Side-chain edits in a minibinder against a DUF6922 protein

The starting design was a 63-residue minibinder that laid two helices and their adjoining loops across its target, a DUF6922 domain-containing protein from Nitrospirota. All structures and binding effects described here were computed, and none was measured.

Target sequence: MSIIFKNQGAKRYAYLSALEGNAIRQRYIGNAEDPAVKKLLRLRDDSASVPDRLAYLFWDTSVRNIHIKKHARSIITRILELGDMDAVQWMQTVYPGTKIIEVLLTARNISDKCRNFWKIWYEVDNDA

Starting design: MLEEKFEEFKEMMKEIFKELQEFVEERKEKFGPPGDDFVTVEDLMYEFFPDEEIVEKFLEDYN

From the binder's first helix, Phe9 rested on target Val94, Ile16 on Leu43 and Ser47, and Phe23 on Ile29, Ala36, Val37 and Leu40. In the following loop, binder Asp37 and Val39 paired backbones with target Tyr28. From the second helix, Glu47 formed a salt bridge with target Arg44, and Phe48 lay against Leu40, Leu43 and Arg44. Just beyond it, binder Pro50 met target Ile68, Lys69, Val94 and Tyr95.

The first mutant combined F9R, F38L and D51N, and was predicted to grip the target far more tightly. Binder Asp51, in the loop after the second helix, had only grazed target Pro96. Asn51 hydrogen-bonded to the backbone of Thr93, paired its own backbone with Val94 and lay against Tyr95 and Pro96. An amide can donate hydrogen bonds to backbone carbonyls, which a carboxylate cannot. Binder Arg9 added contact with target Thr93, and Leu38 stayed on Tyr28. The gain could not be assigned to one edit, and all three were carried forward in the best design so far.

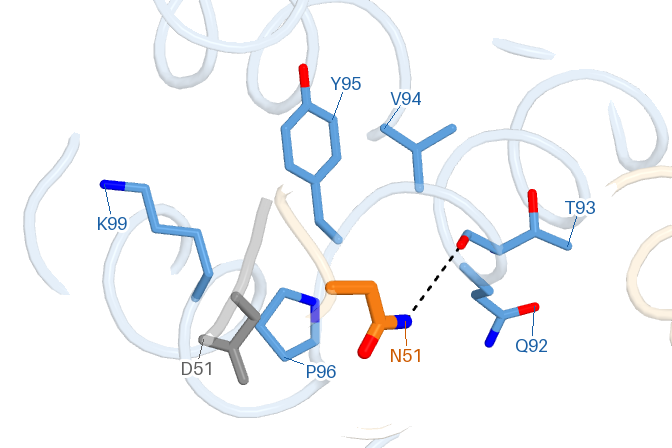
The D51N edit beside target Thr93, Val94, Tyr95 and Pro96, with the old side chain gray, the new one orange and target residues blue. Here and below, any dashes link polar atoms that lie close in one sampled model; the discussion ignores those that don't recur across predictions.

With N51S, binding was expected to fall far below that of the best design so far. Serine kept contact with target Pro96 but lost Tyr95 and the hydrogen bonds to Thr93 and Val94. Although also a donor, it was probably too short to anchor this loop.

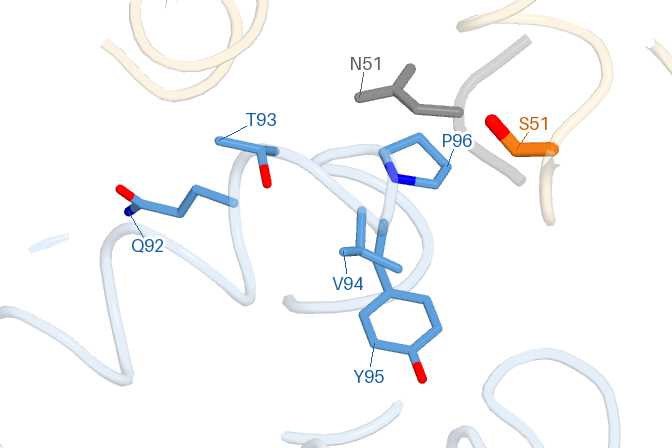
The N51S edit with target Gln92 to Pro96.

The E19D edit left predicted affinity essentially unaltered and was not adopted. The shorter acid, on the first helix, still touched target Leu43 but gave up the salt bridge to Lys39. That ion pair apparently contributed little.

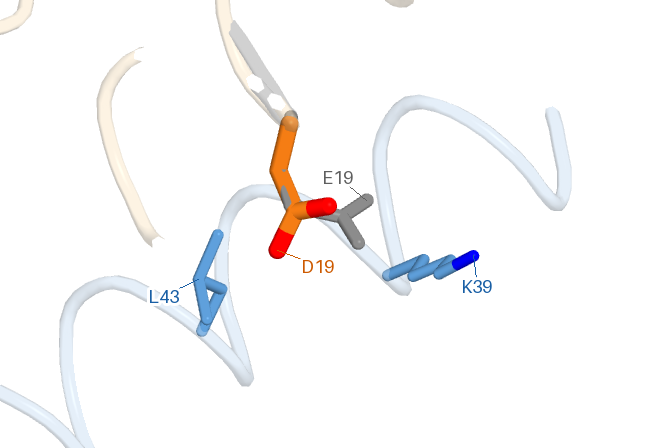
The E19D edit with target Lys39 and Leu43.

The E47R mutant, modelled with the target, appeared to be a weaker binder. By this stage binder Glu47 bridged both Arg44 and Lys69 of the target and touched Met1, Ser2, Ile3 and Leu16. Arginine kept a backbone hydrogen bond to Lys69 but lost Ser2 and Ile3, and set a positive charge beside both basic residues. Exchanging attraction for repulsion was the likely cost.

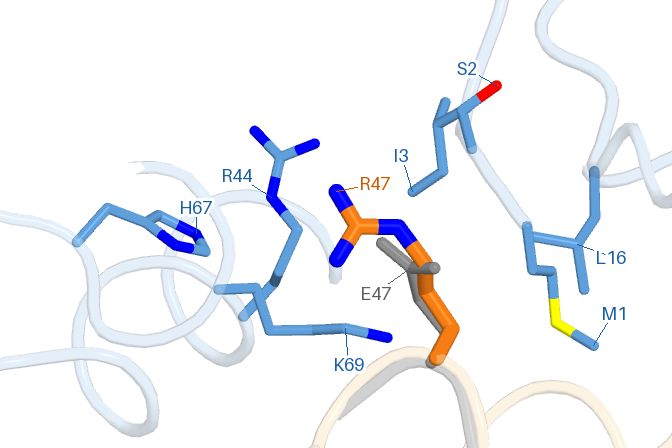
The E47R edit with target Met1, Ser2, Ile3, Leu16, Arg44 and Lys69.

The predicted effect of R9V, R27A and L38I together was a reduction in binding. Binder Val9 only brushed target Thr93 and Val94, where arginine had rested, and Ile38 loosened the contact with Tyr28. Ala27, late in the first helix, lost arginine's salt bridge to target Asp34, while Asn51 lost its backbone pairing with Val94. Thinner contact at several sites may have added up.

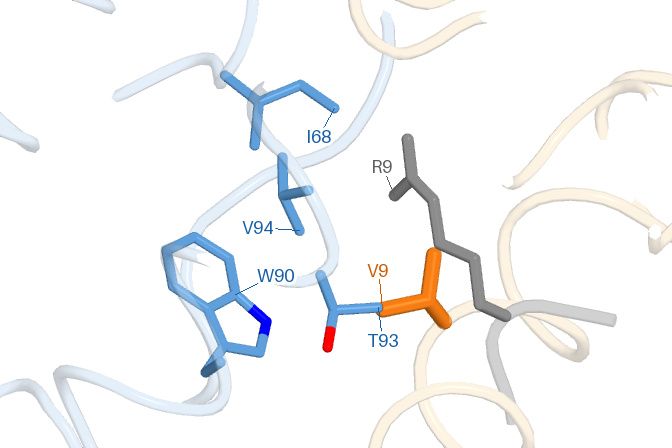
The R9V edit with target Ile68, Trp90, Thr93 and Val94.

The combination of L44K, E47D and E52V was predicted to reduce affinity sharply, and the binder could not be placed reliably. Binder Leu44 had lain lightly on target Leu16 and Leu40, and Glu52 had skimmed Pro96. Lysine may have been unwelcome beside those leucines, or Asp47 too short for its basic partners, but there were no dependable contacts to settle the matter.

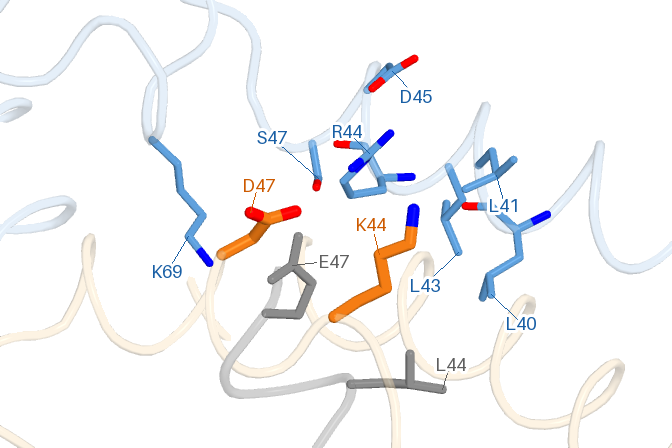
The E47D and L44K edits, laid onto the earlier design's pose, near target Leu40, Arg44 and Lys69.

The I16V form was expected to hold the target about as tightly, and Ile16 was retained. Valine preserved the contact from the first helix to target Leu43, suggesting that a slightly smaller aliphatic side chain sufficed.

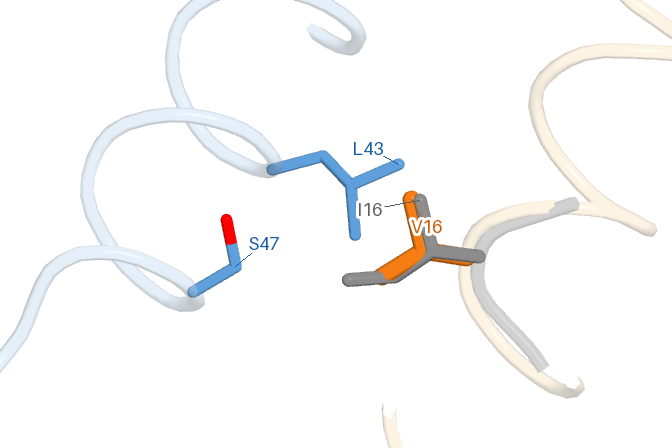
The I16V edit with target Leu43 and Ser47.

Once F23H was introduced, predicted binding dropped steeply. Binder Phe23 had covered the nonpolar patch of target Ile29, Ala36, Val37 and Leu40, whereas histidine reached only Val37 and Leu40. The smaller, more polar ring probably buried less of this surface and paid more to shed its water.

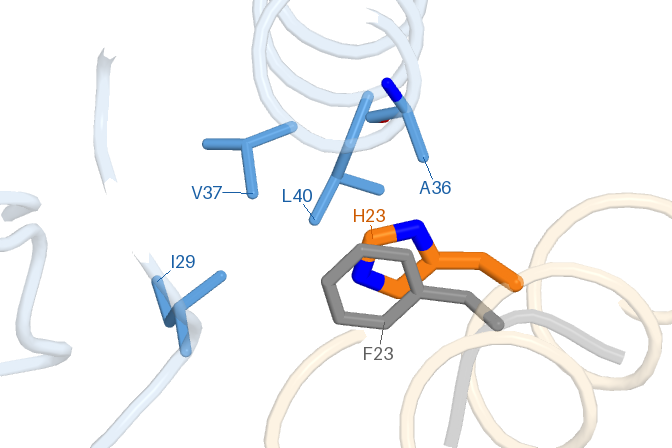
The F23H edit with target Ile29, Ala36, Val37 and Leu40.

Together, R9M, R27E and P50K greatly decreased computed affinity, leaving no trustworthy model of the complex. Binder Glu27 would have faced target Asp34, and Lys50 would have replaced a rigid proline beside target Lys69. Either pairing of like charges might have hurt, as might replacing Arg9 over target Thr93 and Val94, but the causes could not be separated.

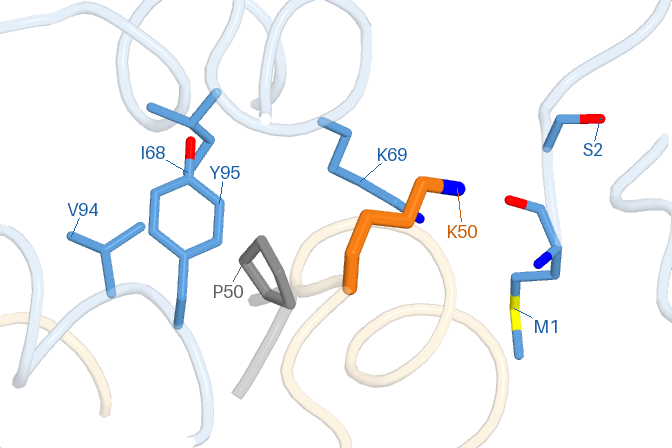
The P50K edit, laid onto the earlier design's pose, near target Ile68, Lys69, Val94 and Tyr95.

The mutant carrying K5S, L44I and E47Y seemed, in the model, to bind more weakly. Binder Ser5, early in the first helix, lost lysine's salt bridge to target Asp86, while Ile44 settled against Leu40. Tyr47 kept glutamate's contacts with Met1, Ser2, Ile3 and Leu16 and hydrogen-bonded to Arg44, but could form neither salt bridge. The result was consistent with a preference for negative charge at position 47, without isolating it.

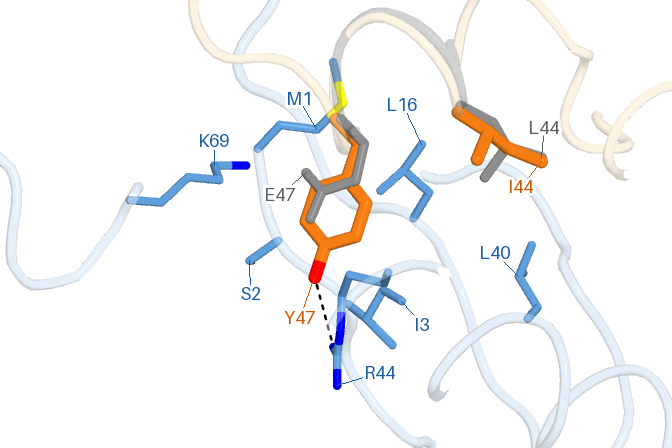
The E47Y and L44I edits with target Met1, Ile3, Leu16, Leu40, Arg44 and Lys69.

The computed effect of K5Y was roughly neutral, and Lys5 stayed. Tyrosine exchanged the salt bridge to target Asp86 for a hydrogen bond, added contact with Trp90 and removed a positive charge from beside Arg53. These changes plausibly cancelled, so the position did not seem to require a charge.

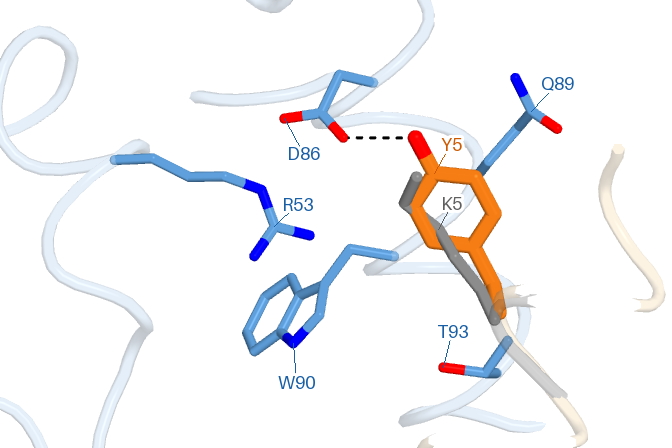
The K5Y edit with target Arg53, Asp86, Gln89 and Trp90.

I16H, V39I and F48I, made together, were predicted to lower affinity greatly. Binder His16 still met target Leu43, though with a more polar side chain, and Ile48 lost phenylalanine's contact with Leu40. The loop also came away from target Tyr28, as Asp37 and Ile39 no longer paired with its backbone and Leu38 lost contact. A displaced loop and poorer hydrophobic cover could both have contributed.

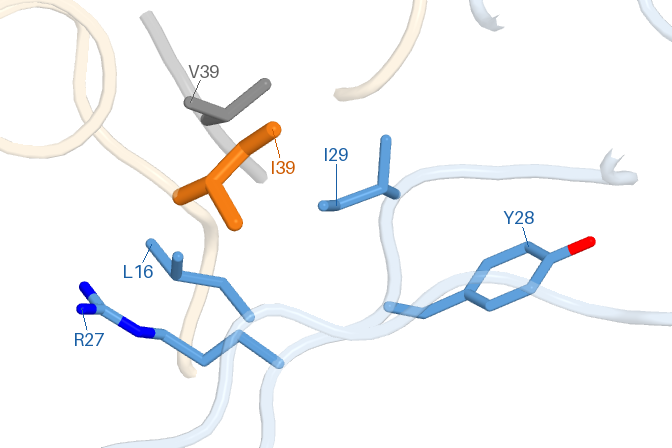
The V39I edit with target Leu16, Arg27, Tyr28 and Ile29.

The form bearing M1F, K5R and R9Y had a looser predicted grip. Binder Phe1 found no lasting partner, where methionine had brushed target Gln89. Arg5 kept the salt bridge to Asp86, and Tyr9 stayed on Thr93 and Val94. Binder Phe6 lost Thr93, but the contacts offered no clear explanation.

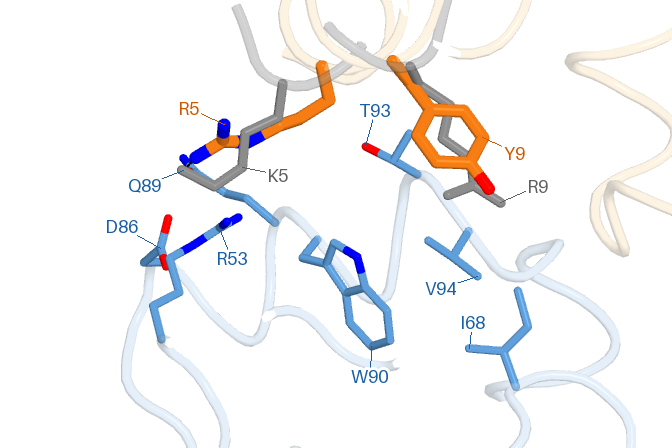
The K5R and R9Y edits with target Asp86, Gln89, Thr93 and Val94.

With R27Y, binding was expected to stay about level, and the edit was not kept. Tyrosine gave up the salt bridge to target Asp34, which binder Lys30 took over, and instead touched Ile29 and hydrogen-bonded to the backbone of Tyr28. The binder's loop meanwhile lost its backbone pairing with Tyr28. The new contacts may have compensated, suggesting that this pairing was not indispensable.

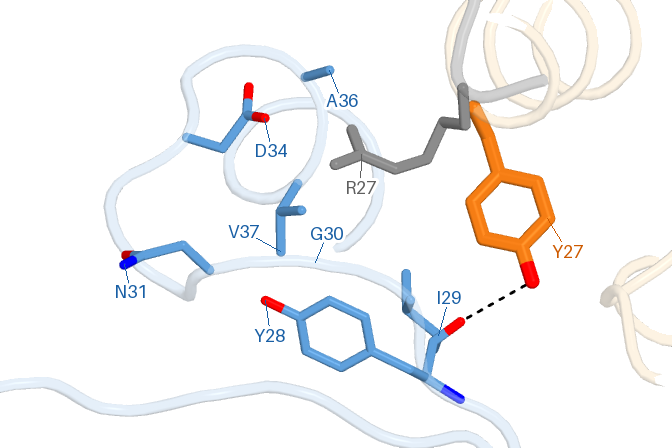
The R27Y edit with target Tyr28, Ile29 and Asp34.

The edits L38V, V39F and F48G severely decreased predicted affinity, and no reliable binding arrangement emerged. Binder Val38 offered target Tyr28 a shorter side chain, and Phe39 may have crowded the space that valine filled among Leu16, Tyr28 and Ile29. Glycine removed the ring that covered target Leu40, Leu43 and Arg44, and could also have destabilized the second helix.

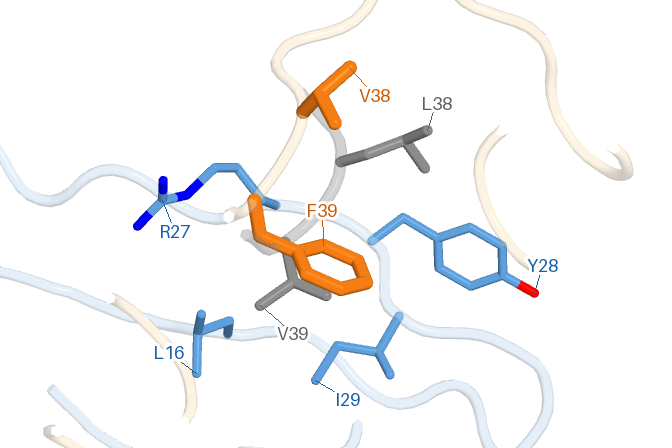
The V39F and L38V edits, laid onto the earlier design's pose, with target Leu16, Arg27, Tyr28 and Ile29.

The mutant with K5A, R9Y and P50F was modelled as a weaker binder. Binder Ala5 lost target Asp86, and Phe50 kept Lys69 and Tyr95 but lost Ile68, perhaps fitting less well than the compact proline. Tyr9 again rested on Thr93 and Val94, and binder Phe6 again lost Thr93. Both mutants containing Tyr9 thus fared worse, though it was never tested alone.

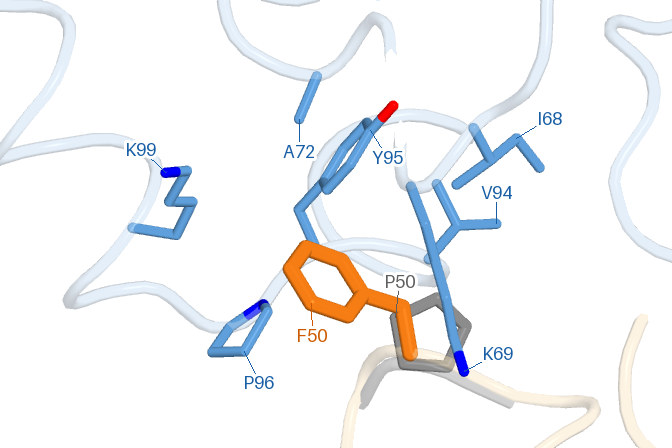
The P50F edit with target Ile68, Lys69, Val94 and Tyr95.

The predicted effect of R27Q was an improvement, and this mutant became the best design so far. Glutamine replaced the salt bridge to target Asp34 with a hydrogen bond, while binder Lys30 bridged Asp34 and Pro33 gained contact with Tyr13. Binder Glu26 also drew near Asp34, a like charge. Lys30 had formed the same bridge with alanine or tyrosine at position 27, so it was unlikely to be the whole explanation. Glutamine may have succeeded by sharing Asp34 while leaving the loop paired with Tyr28.

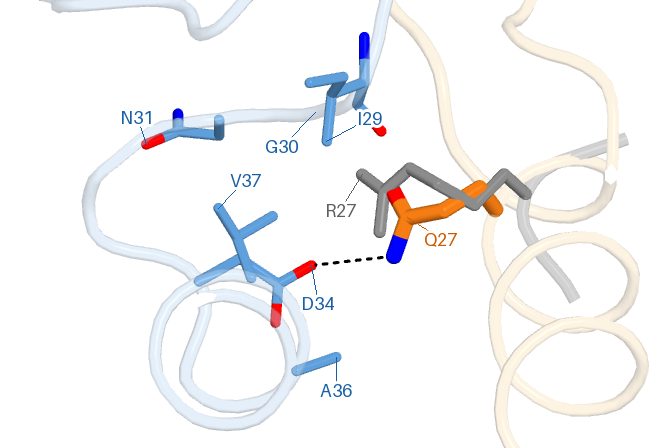
The R27Q edit with target Ile29, Asp34, Ala36 and Val37.

The best design overall carried F9R, R27Q, F38L and D51N. It was predicted to bind far better than the starting design, with a confidently modelled interface.

Final design: MLEEKFEERKEMMKEIFKELQEFVEEQKEKFGPPGDDLVTVEDLMYEFFPNEEIVEKFLEDYN

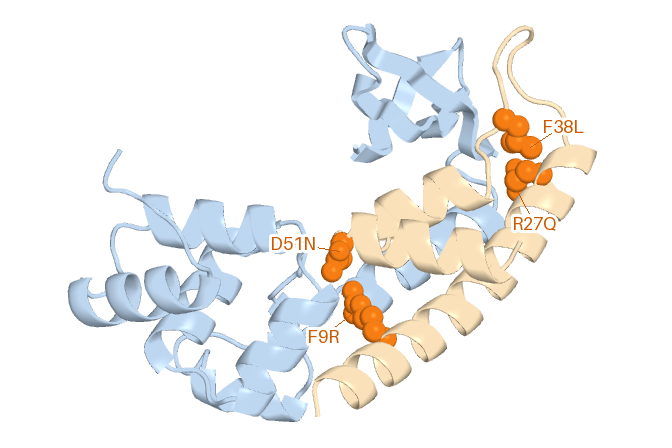
The final complex, with the target pale blue, the binder pale orange and the side chains that differ from the start as orange spheres.

For this target, the predictions most clearly favored three binder residues: the nonpolar ring of Phe23 on the patch around target Ile29 and Leu40, the negative charge of Glu47 between Arg44 and Lys69, and the amide of Asn51 against the backbone from Thr93 to Tyr95. At position 27 they preferred neutral glutamine, with Lys30 supplying the charge for target Asp34. Evidence from combined edits alone also supported keeping binder Arg9, Leu38, Val39, Phe48 and Pro50. There was more freedom at positions 5, 16 and 19, which accepted tyrosine, valine and aspartate respectively. The predictions argued against a polar ring at 23, a positive charge at 47 and a short side chain at 51, and, less certainly, against extra bulk at 39 or a smaller residue at 48.